# Mutating a helical minibinder against a bacterial DUF4267 protein

The target is a bacterial DUF4267 domain-containing protein, possibly just one domain of it, and the starting design is a 77-residue minibinder.

Target sequence: MNKIKDTSLNIARVLIVIGFIIGLKSWWQTISHINDESYTLIPEFTKGKYHAWYHAFREAIGDLSVMTIILILFFGKKSWRTPITWWISFILLIGYYAPFWIGTPFVPQLAAPHLTAELVHLGMAIPPFIGLLIAKKYFNIK

Starting design: SEEEIAMLKEQQKRAKVKISVYDALIKMIEEAIENSDDFSDEDKKDLKELKEMFKAFKGYAKGALKLAEEEEKKEKQ

The predicted pose of the binder on its target:
Amino acid sequence: MNKIKDTSLNIARVLIVIGFIIGLKSWWQTISHINDESYTLIPEFTKGKYHAWYHAFREAIGDLSVMTIILILFFGKKSWRTPITWWISFILLIGYYAPFWIGTPFVPQLAAPHLTAELVHLGMAIPPFIGLLIAKKYFNIK
Amino acid sequence: SEEEIAMLKEQQKRAKVKISVYDALIKMIEEAIENSDDFSDEDKKDLKELKEMFKAFKGYAKGALKLAEEEEKKEKQ
Repeated sequence: MNKIKDTSLNIARVLIVIGFIIGLKSWWQTISHINDESYTLIPEFTKGKYHAWYHAFREAIGDLSVMTIILILFFGKKSWRTPITWWISFILLIGYYAPFWIGTPFVPQLAAPHLTAELVHLGMAIPPFIGLLIAKKYFNIK
Repeated sequence: SEEEIAMLKEQQKRAKVKISVYDALIKMIEEAIENSDDFSDEDKKDLKELKEMFKAFKGYAKGALKLAEEEEKKEKQ
């Protein structure tokens, strides 16, 4: 009984790490657009040819920040896991993963480039959400 | 255009894949709850909440499927 509850935090930690390892692959793909001449804007649309690299960089840094905060909360001091930090984690994960899908029905171009990328996005997102839910009791939610 | 129709068909295919994934996850959760001698009542409540979250995700994917089907029909007229 007690052993199962203690094990649940470690299961949640493993799920977080699995999703974030897959997410680091996606992160590397994003950062690799920087210095890629094929990942540029056509001049007549004119935010500057290399504005796409700027957005790739901002996205990459933001993604790292989210993953870092989640790792700090799951592996850091027990006292940092509170009901508020659980909800902050939930909002961060929603903000990180929901954009993979929520825009597509309204702007179909806001979608993964192919099916394999879609499956990668599911693999990134599903384990951390499961982990976060399993971990609720360790964040003192009642 | 033919390009827009192909894009809408691809979005329908992806929505169907996501629906299948969510259905599989929901089934796994239901089986875990049913077969669990080791889960407390609190653990089962958490699993039921997870199931409801995947049901909501499935609902969104179904809505996306219907919209893509409707847009494809409009594009073919």

All structures and binding outcomes here come from computation, and none is an experimental measurement. Residues numbered above 77 always belong to the target, and mutations are always in the binder.

The binder lays two helices against the target. On helix 1, M7 and Q11 meet the target around T104, P108 and Q109, R14 and K18 form salt bridges with E118, and Y22 and L25 rest on L122 and I126. On helix 2, L50, M53 and F54 cover a hydrophobic stretch from I126 to L133. To one side of them, D43 and E49 pair with K137 and K136; to the other, Y60 and L67 reach P105.

Each trial mutates the parent, meaning the best design so far, and is compared with it.

## The middle of helix 1

Trial 1 is V17A, at a valine that only grazes the target's L115 and L119. With V17A, predicted binding weakens, and the parent stays. The variant has no reliable placement on the target, so its contacts cannot be read. Valine's extra methyl groups may shelter the edge of the interface more than such light contact suggests.

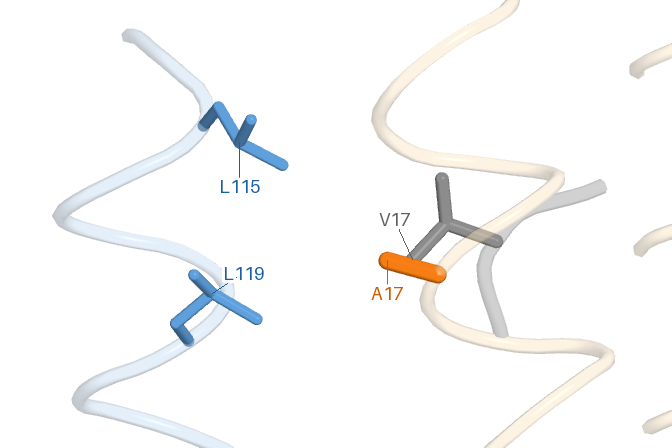
V17A beside L115 and L119, with the old side chain in gray, the new one in orange and target residues in blue. Each close-up shows one of several predicted models, with close polar atoms joined by dashes; the discussion ignores those that don't recur across predictions.

## The target-facing side of helix 2

Trial 2, D46T, replaces an aspartate that has no lasting contact with the target. Owing to D46T, the modelled complex weakens, and the mutation is dropped. Its position on the target becomes uncertain, which the contacts do not explain. Losing a negative charge near the target's lysines could contribute, as could threonine's poor fit in helices.

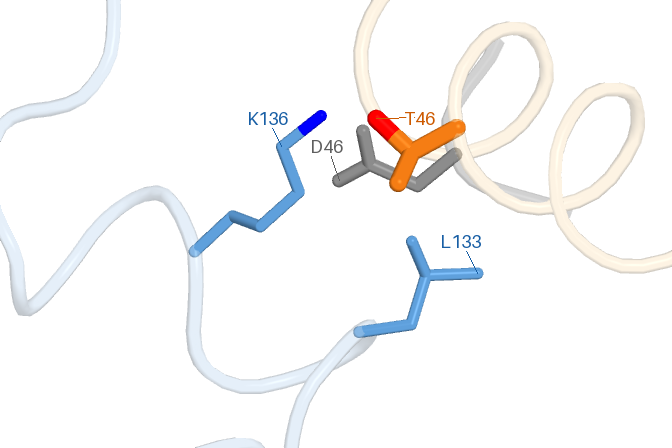
D46T, laid onto the parent's pose, with the target's L133 and K136.

Trial 3 makes D43L, where the aspartate forms a salt bridge with K137. The D43L variant's predicted affinity probably sinks below the parent's, so D43 stays. No dependable arrangement of the complex emerges. Leucine cannot pair with a lysine's charge, making the missing bridge a likely cause.

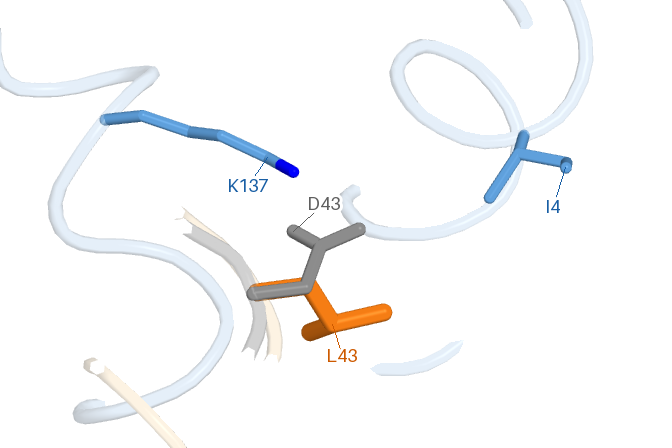
D43L, laid onto the parent's pose, with the target's I4 and K137.

Trial 4, L50Y, changes a leucine nestled against I130 and L133. With L50Y, binding is predicted to weaken, and the leucine is retained. The variant does not dock convincingly. Tyrosine is longer, more rigid and tipped with a hydroxyl, so it may fit badly between these aliphatic side chains.

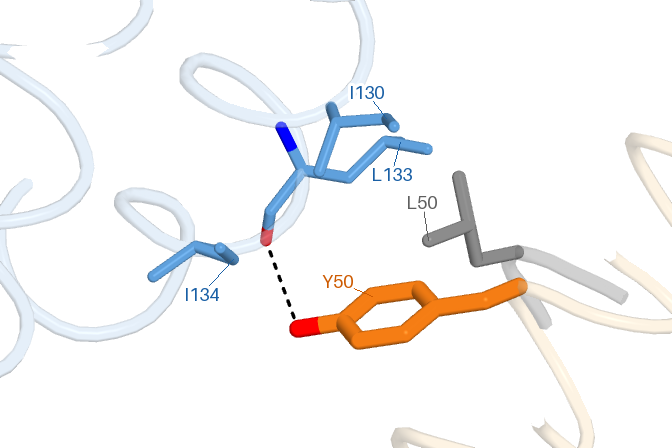
L50Y with the target's I130, L133 and I134.

Trial 5 combines E49K and Y60W. E49 pairs with K136, while Y60 lies against I102 and P105 and hydrogen-bonds to the I102 backbone. Owing to these mutations, the computed complex weakens, and neither is kept. The binding geometry is unresolved. Lysine would face a like charge and tryptophan lacks tyrosine's hydroxyl, so either could be responsible.

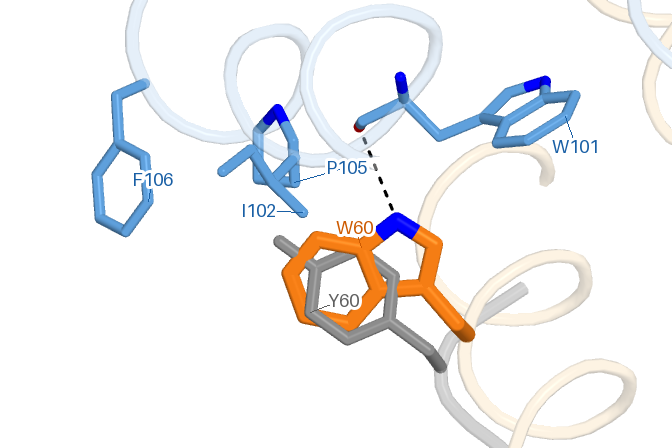
Y60W with the target's W101, I102, P105 and F106.

Trial 6 is M53F, at a methionine resting on F129. The M53F variant's predicted affinity rises far above the parent's, and it becomes the new parent. F53 touches F90 and L133 as well as F129. The binder's L50 and F57 also gain contact with F129, and E42 with K137, while Y22 leaves L122 and F54 leaves I126. A broad, rigid ring probably fills this partly aromatic patch better than a flexible methionine, drawing its neighbours into a cluster around F129.

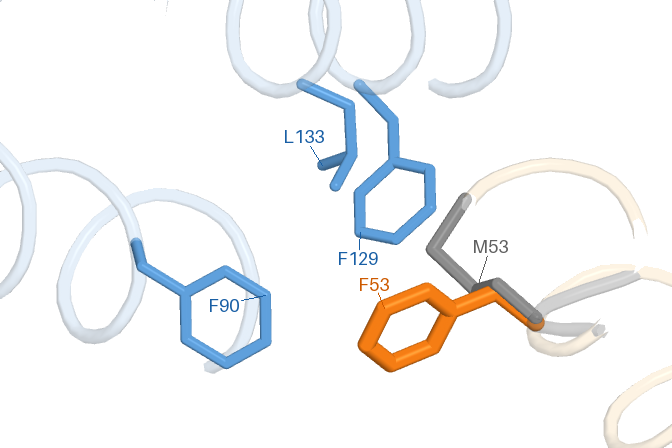
M53F with the target's F90, F129 and L133.

## Helix 1 at the target's A112 loop

Trial 7, R14L, replaces an arginine that hydrogen-bonds to the A112 backbone, leans on H114 and E118, and forms a salt bridge with E118. With R14L, modelled binding weakens, so the M53F parent stays. L14 touches A112, L115 and E118, but has no polar bonds and no contact with H114.

Elsewhere, M7 gains contact with Q109, V17 settles on L115 and Q11 bonds to the P108 backbone, while E42 leaves K137 and A64 leaves P105. A purely hydrocarbon side chain seems a poor match for a site lined with backbone polar groups.

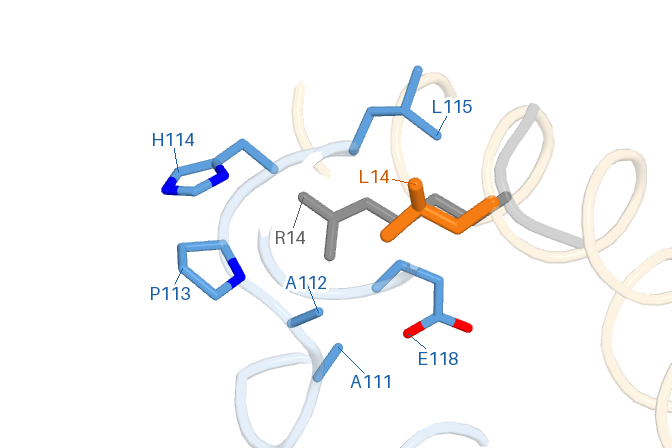
R14L with the target's A111 to L115 and E118.

## The hydrophobic centre

Trial 8 pairs F54G with F57M. Both phenylalanines contact F129, and F54 also meets I130. Owing to this pair, the predicted complex weakens sharply, and both mutations are discarded. The binder no longer has a well-defined seat. Glycine removes a whole side chain and tends to loosen helices, while methionine gives up another ring, though their shares of the loss cannot be separated.

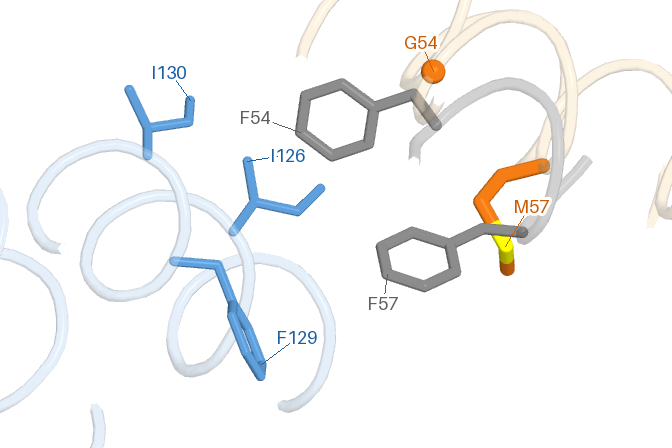
F54G and F57M with the target's I126, F129 and I130.

## Polar positions on both helices and their neighbours

Trial 9 makes E10M and K45G. E10 brushes L115, and K45 hydrogen-bonds to the backbone of K142. This variant's computed affinity falls far below the parent's, and it is set aside. M10 does settle against L115, but G45 has no stable contact, the R14 salt bridge with E118 disappears, and E42 leaves K137. The added hydrophobic contact apparently cannot offset the lost polar ones or a glycine in helix 2. Either mutation may contribute.

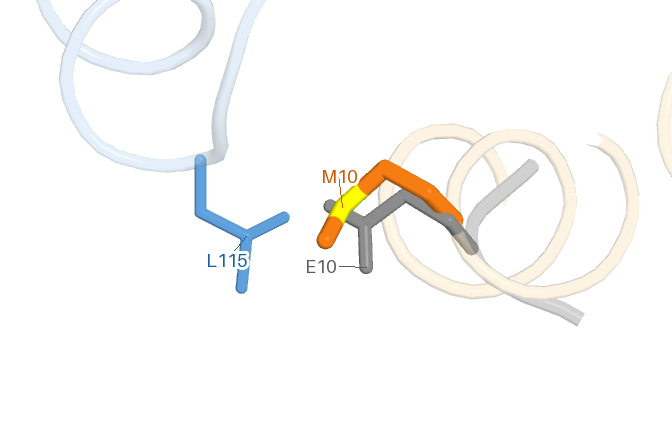
E10M with the target's L115.

Trial 10 combines E49Y and Y60K, again changing the glutamate paired with K136 and the tyrosine against I102 and P105. With these mutations, predicted binding weakens greatly, and the parent is unchanged. No trustworthy pose is found. As in trial 5, the acid and the tyrosine go together, which suggests that at least one matters without showing which.

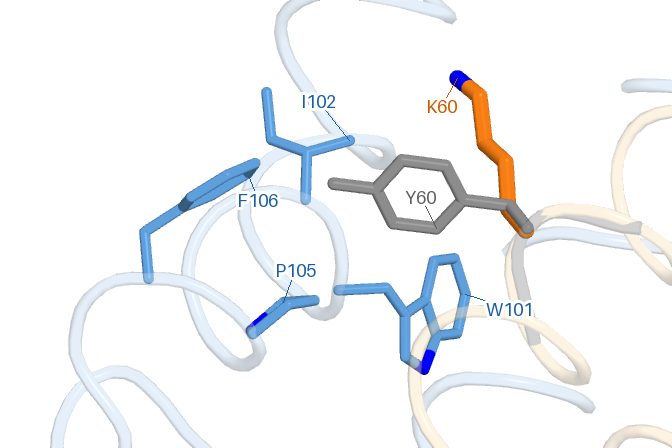
Y60K, laid onto the parent's pose, with the target's W101, I102, P105 and F106.

Trial 11 joins R14K to V17D. The arginine engages A112, H114 and E118, and the valine sits lightly by L115 and L119. Owing to the two mutations, the modelled complex becomes much weaker, and neither goes forward. Its arrangement is too uncertain to give contacts. Lysine keeps the charge but has a different reach and bonding geometry, while aspartate puts a charge beside the target's leucines. Both are plausible costs.

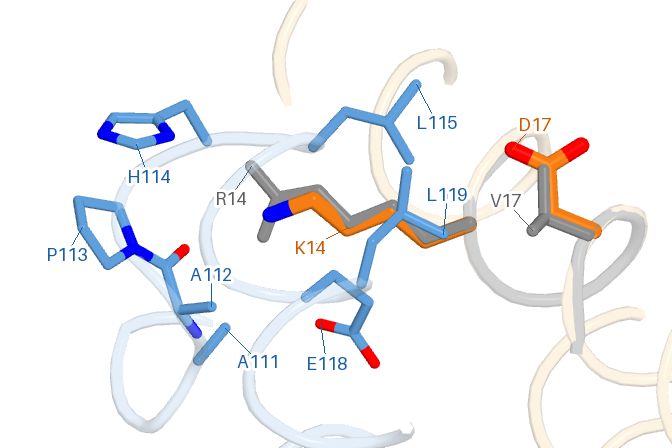
R14K and V17D, laid onto the parent's pose, with the target's A111 to L115, E118 and L119.

Trial 12 makes R14F and F53H, changing the arginine at A112, H114 and E118 and the ring against F90, F129 and L133. The variant's expected affinity drops far below the parent's, so it is rejected. It cannot be placed reliably. Phenylalanine offers no hydrogen-bonding group at position 14, and histidine brings polarity into the hydrophobic cluster, so both sites may suffer.

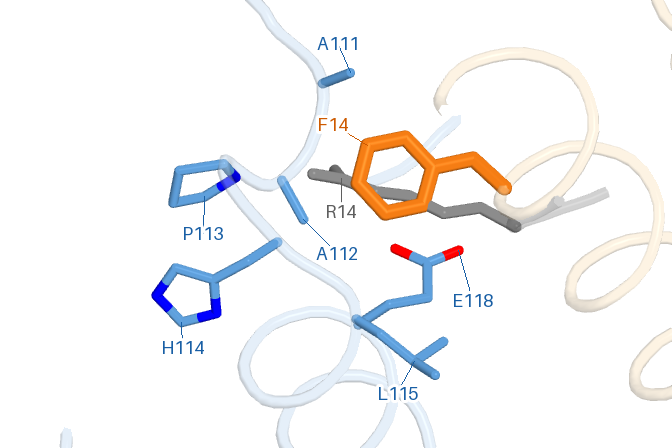
R14F with the target's A111 to L115 and E118.

Trial 13 is E10F alone, at the glutamate that skims L115. With E10F, computed binding weakens severely, and E10 is retained. The docking is uncertain, and so slight an original contact does not explain the loss. Both hydrophobic replacements here occur in much weaker predicted complexes, hinting that this edge prefers a polar residue, though only E10F is tested alone.

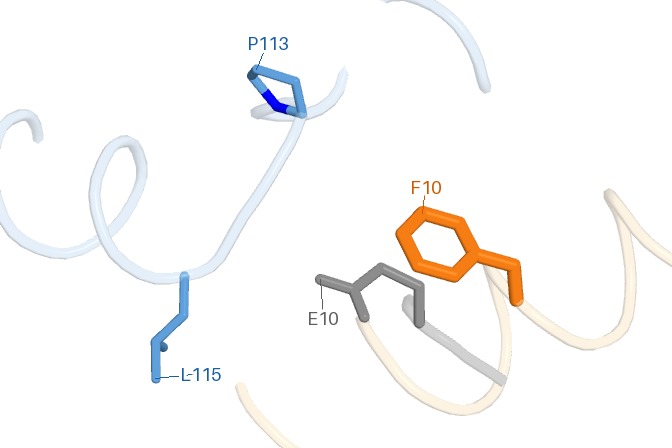
E10F with the target's P113 and L115.

## Along helix 2

Trial 14, L67V, shortens a leucine that rests on P105. Under L67V, the complex is predicted to stay about as strong as before, and the parent keeps its place. V67 still reaches P105. Q11 gains a hydrogen bond to the P108 backbone, while R14 loses its salt bridge with E118 and A64 leaves P105. Either aliphatic side chain seems sufficient for this peripheral contact.

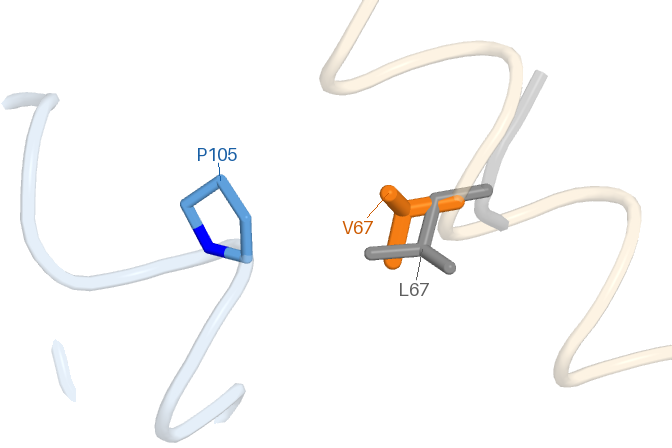
L67V with the target's P105.

Trial 15 combines D46T and F54A. In this parent, D46 lies at the fringe of L133, I134 and K136, and F54 contacts F129 and I130. The variant's modelled affinity sinks far below the parent's, and both mutations are dropped. No clear binding mode remains. D46T was already unfavourable alone in the starting design, so the loss cannot be pinned on F54A, although alanine probably leaves a gap over I130.

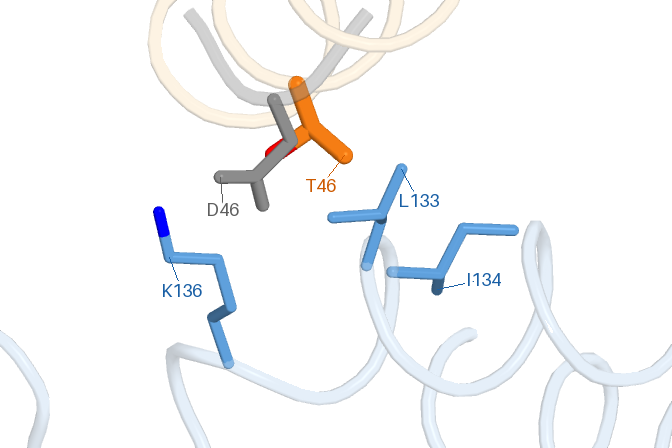
D46T with the target's L133, I134 and K136.

## The target's P108 to E118 region

Trial 16 is R14H, replacing the arginine that bonds to the A112 backbone, touches H114 and pairs with E118. With R14H, predicted binding improves, and this variant becomes the parent. H14 contacts A112, H114, L115 and E118 and hydrogen-bonds to the L115 backbone, with no salt bridge. Q11 bonds to the P108 backbone, V17 settles on L115, and A64 leaves P105.

Those shifts in the neighbours also accompany R14L, so they are unlikely to explain the gain. Histidine's advantage is more probably its compact polar ring, which fits closely, keeps contact with H114 and still bonds to the backbone.

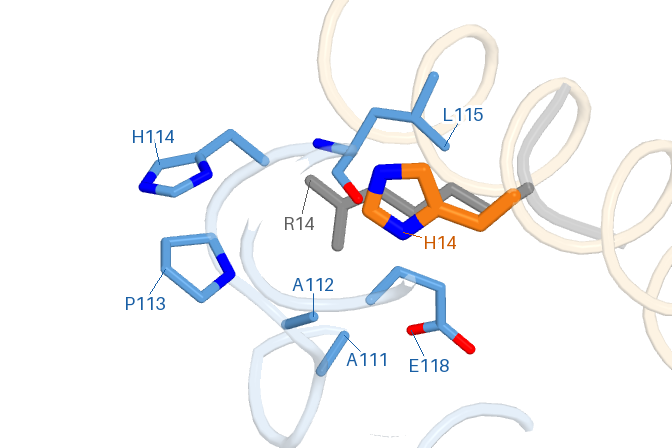
R14H with the target's A111 to L115 and E118.

Trial 17 makes L8Y and E71Y, at positions with no persistent target contact. Owing to the pair, the computed complex strengthens, and both mutations are carried forward. Y8 lies against P108, while Y71 stays clear of the target. E10 gains contact with H114, Q11 loses its packing against T104 and P108, and the Y60 hydrogen bond moves from the backbone of I102 to that of W101. Aromatic rings often stack well on proline, so Y8 is a plausible contributor, but neither mutation is tested alone.

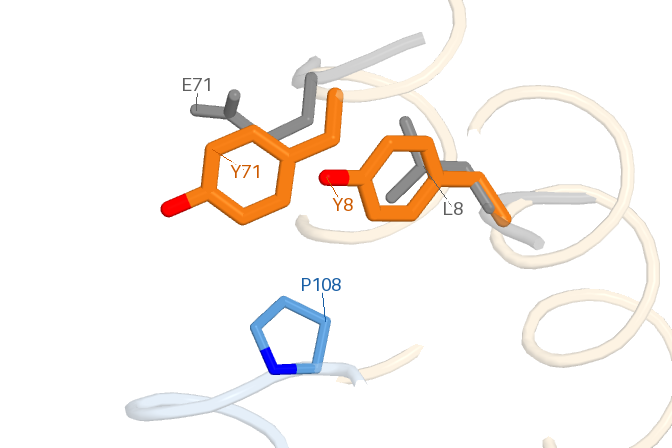
L8Y and E71Y with the target's P108.

## What the target wants from a binder

The best design overall carries L8Y, R14H, M53F and E71Y. It is predicted to bind far better than the starting design, with a confidently modelled interface.

Final design: SEEEIAMYKEQQKHAKVKISVYDALIKMIEEAIENSDDFSDEDKKDLKELKEFFKAFKGYAKGALKLAEEYEKKEKQ

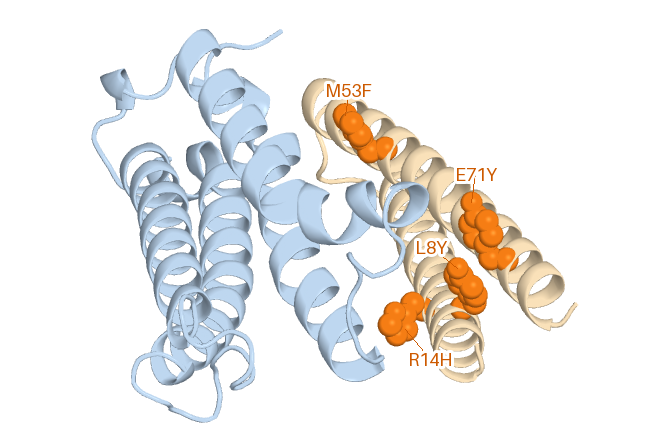
The final complex, with the target in pale blue, the binder in pale orange and side chains that differ from the start as orange spheres.

The predictions favor a hydrophobic centre over the target's F90, F129, I130 and L133. Phenylalanine at binder position 53 gives the largest gain, and leucine suits position 50 better than tyrosine. F54 and F57 complete the cluster and look worth keeping, though they are changed only in double mutants.

At the target's A112 to E118 segment, the predictions favor a side chain at position 14 that both fits closely and hydrogen-bonds to the backbone, with histidine the best of those tried. Its salt bridge appears dispensable, with K18 still pairing with E118. Valine is preferred to alanine at 17, and glutamate to phenylalanine at 10.

Around the edges, the predictions favor aspartates at 43 and 46, near the target's K136 and K137. Support for E49, K45, Y60 and the added Y8 comes only from paired mutations, and position 67 accepts leucine or valine. The changes to avoid are those that hollow out the aromatic cluster, put glycine in helix 2, strip acids from beside the target's lysines, or leave position 14 unable to hydrogen-bond.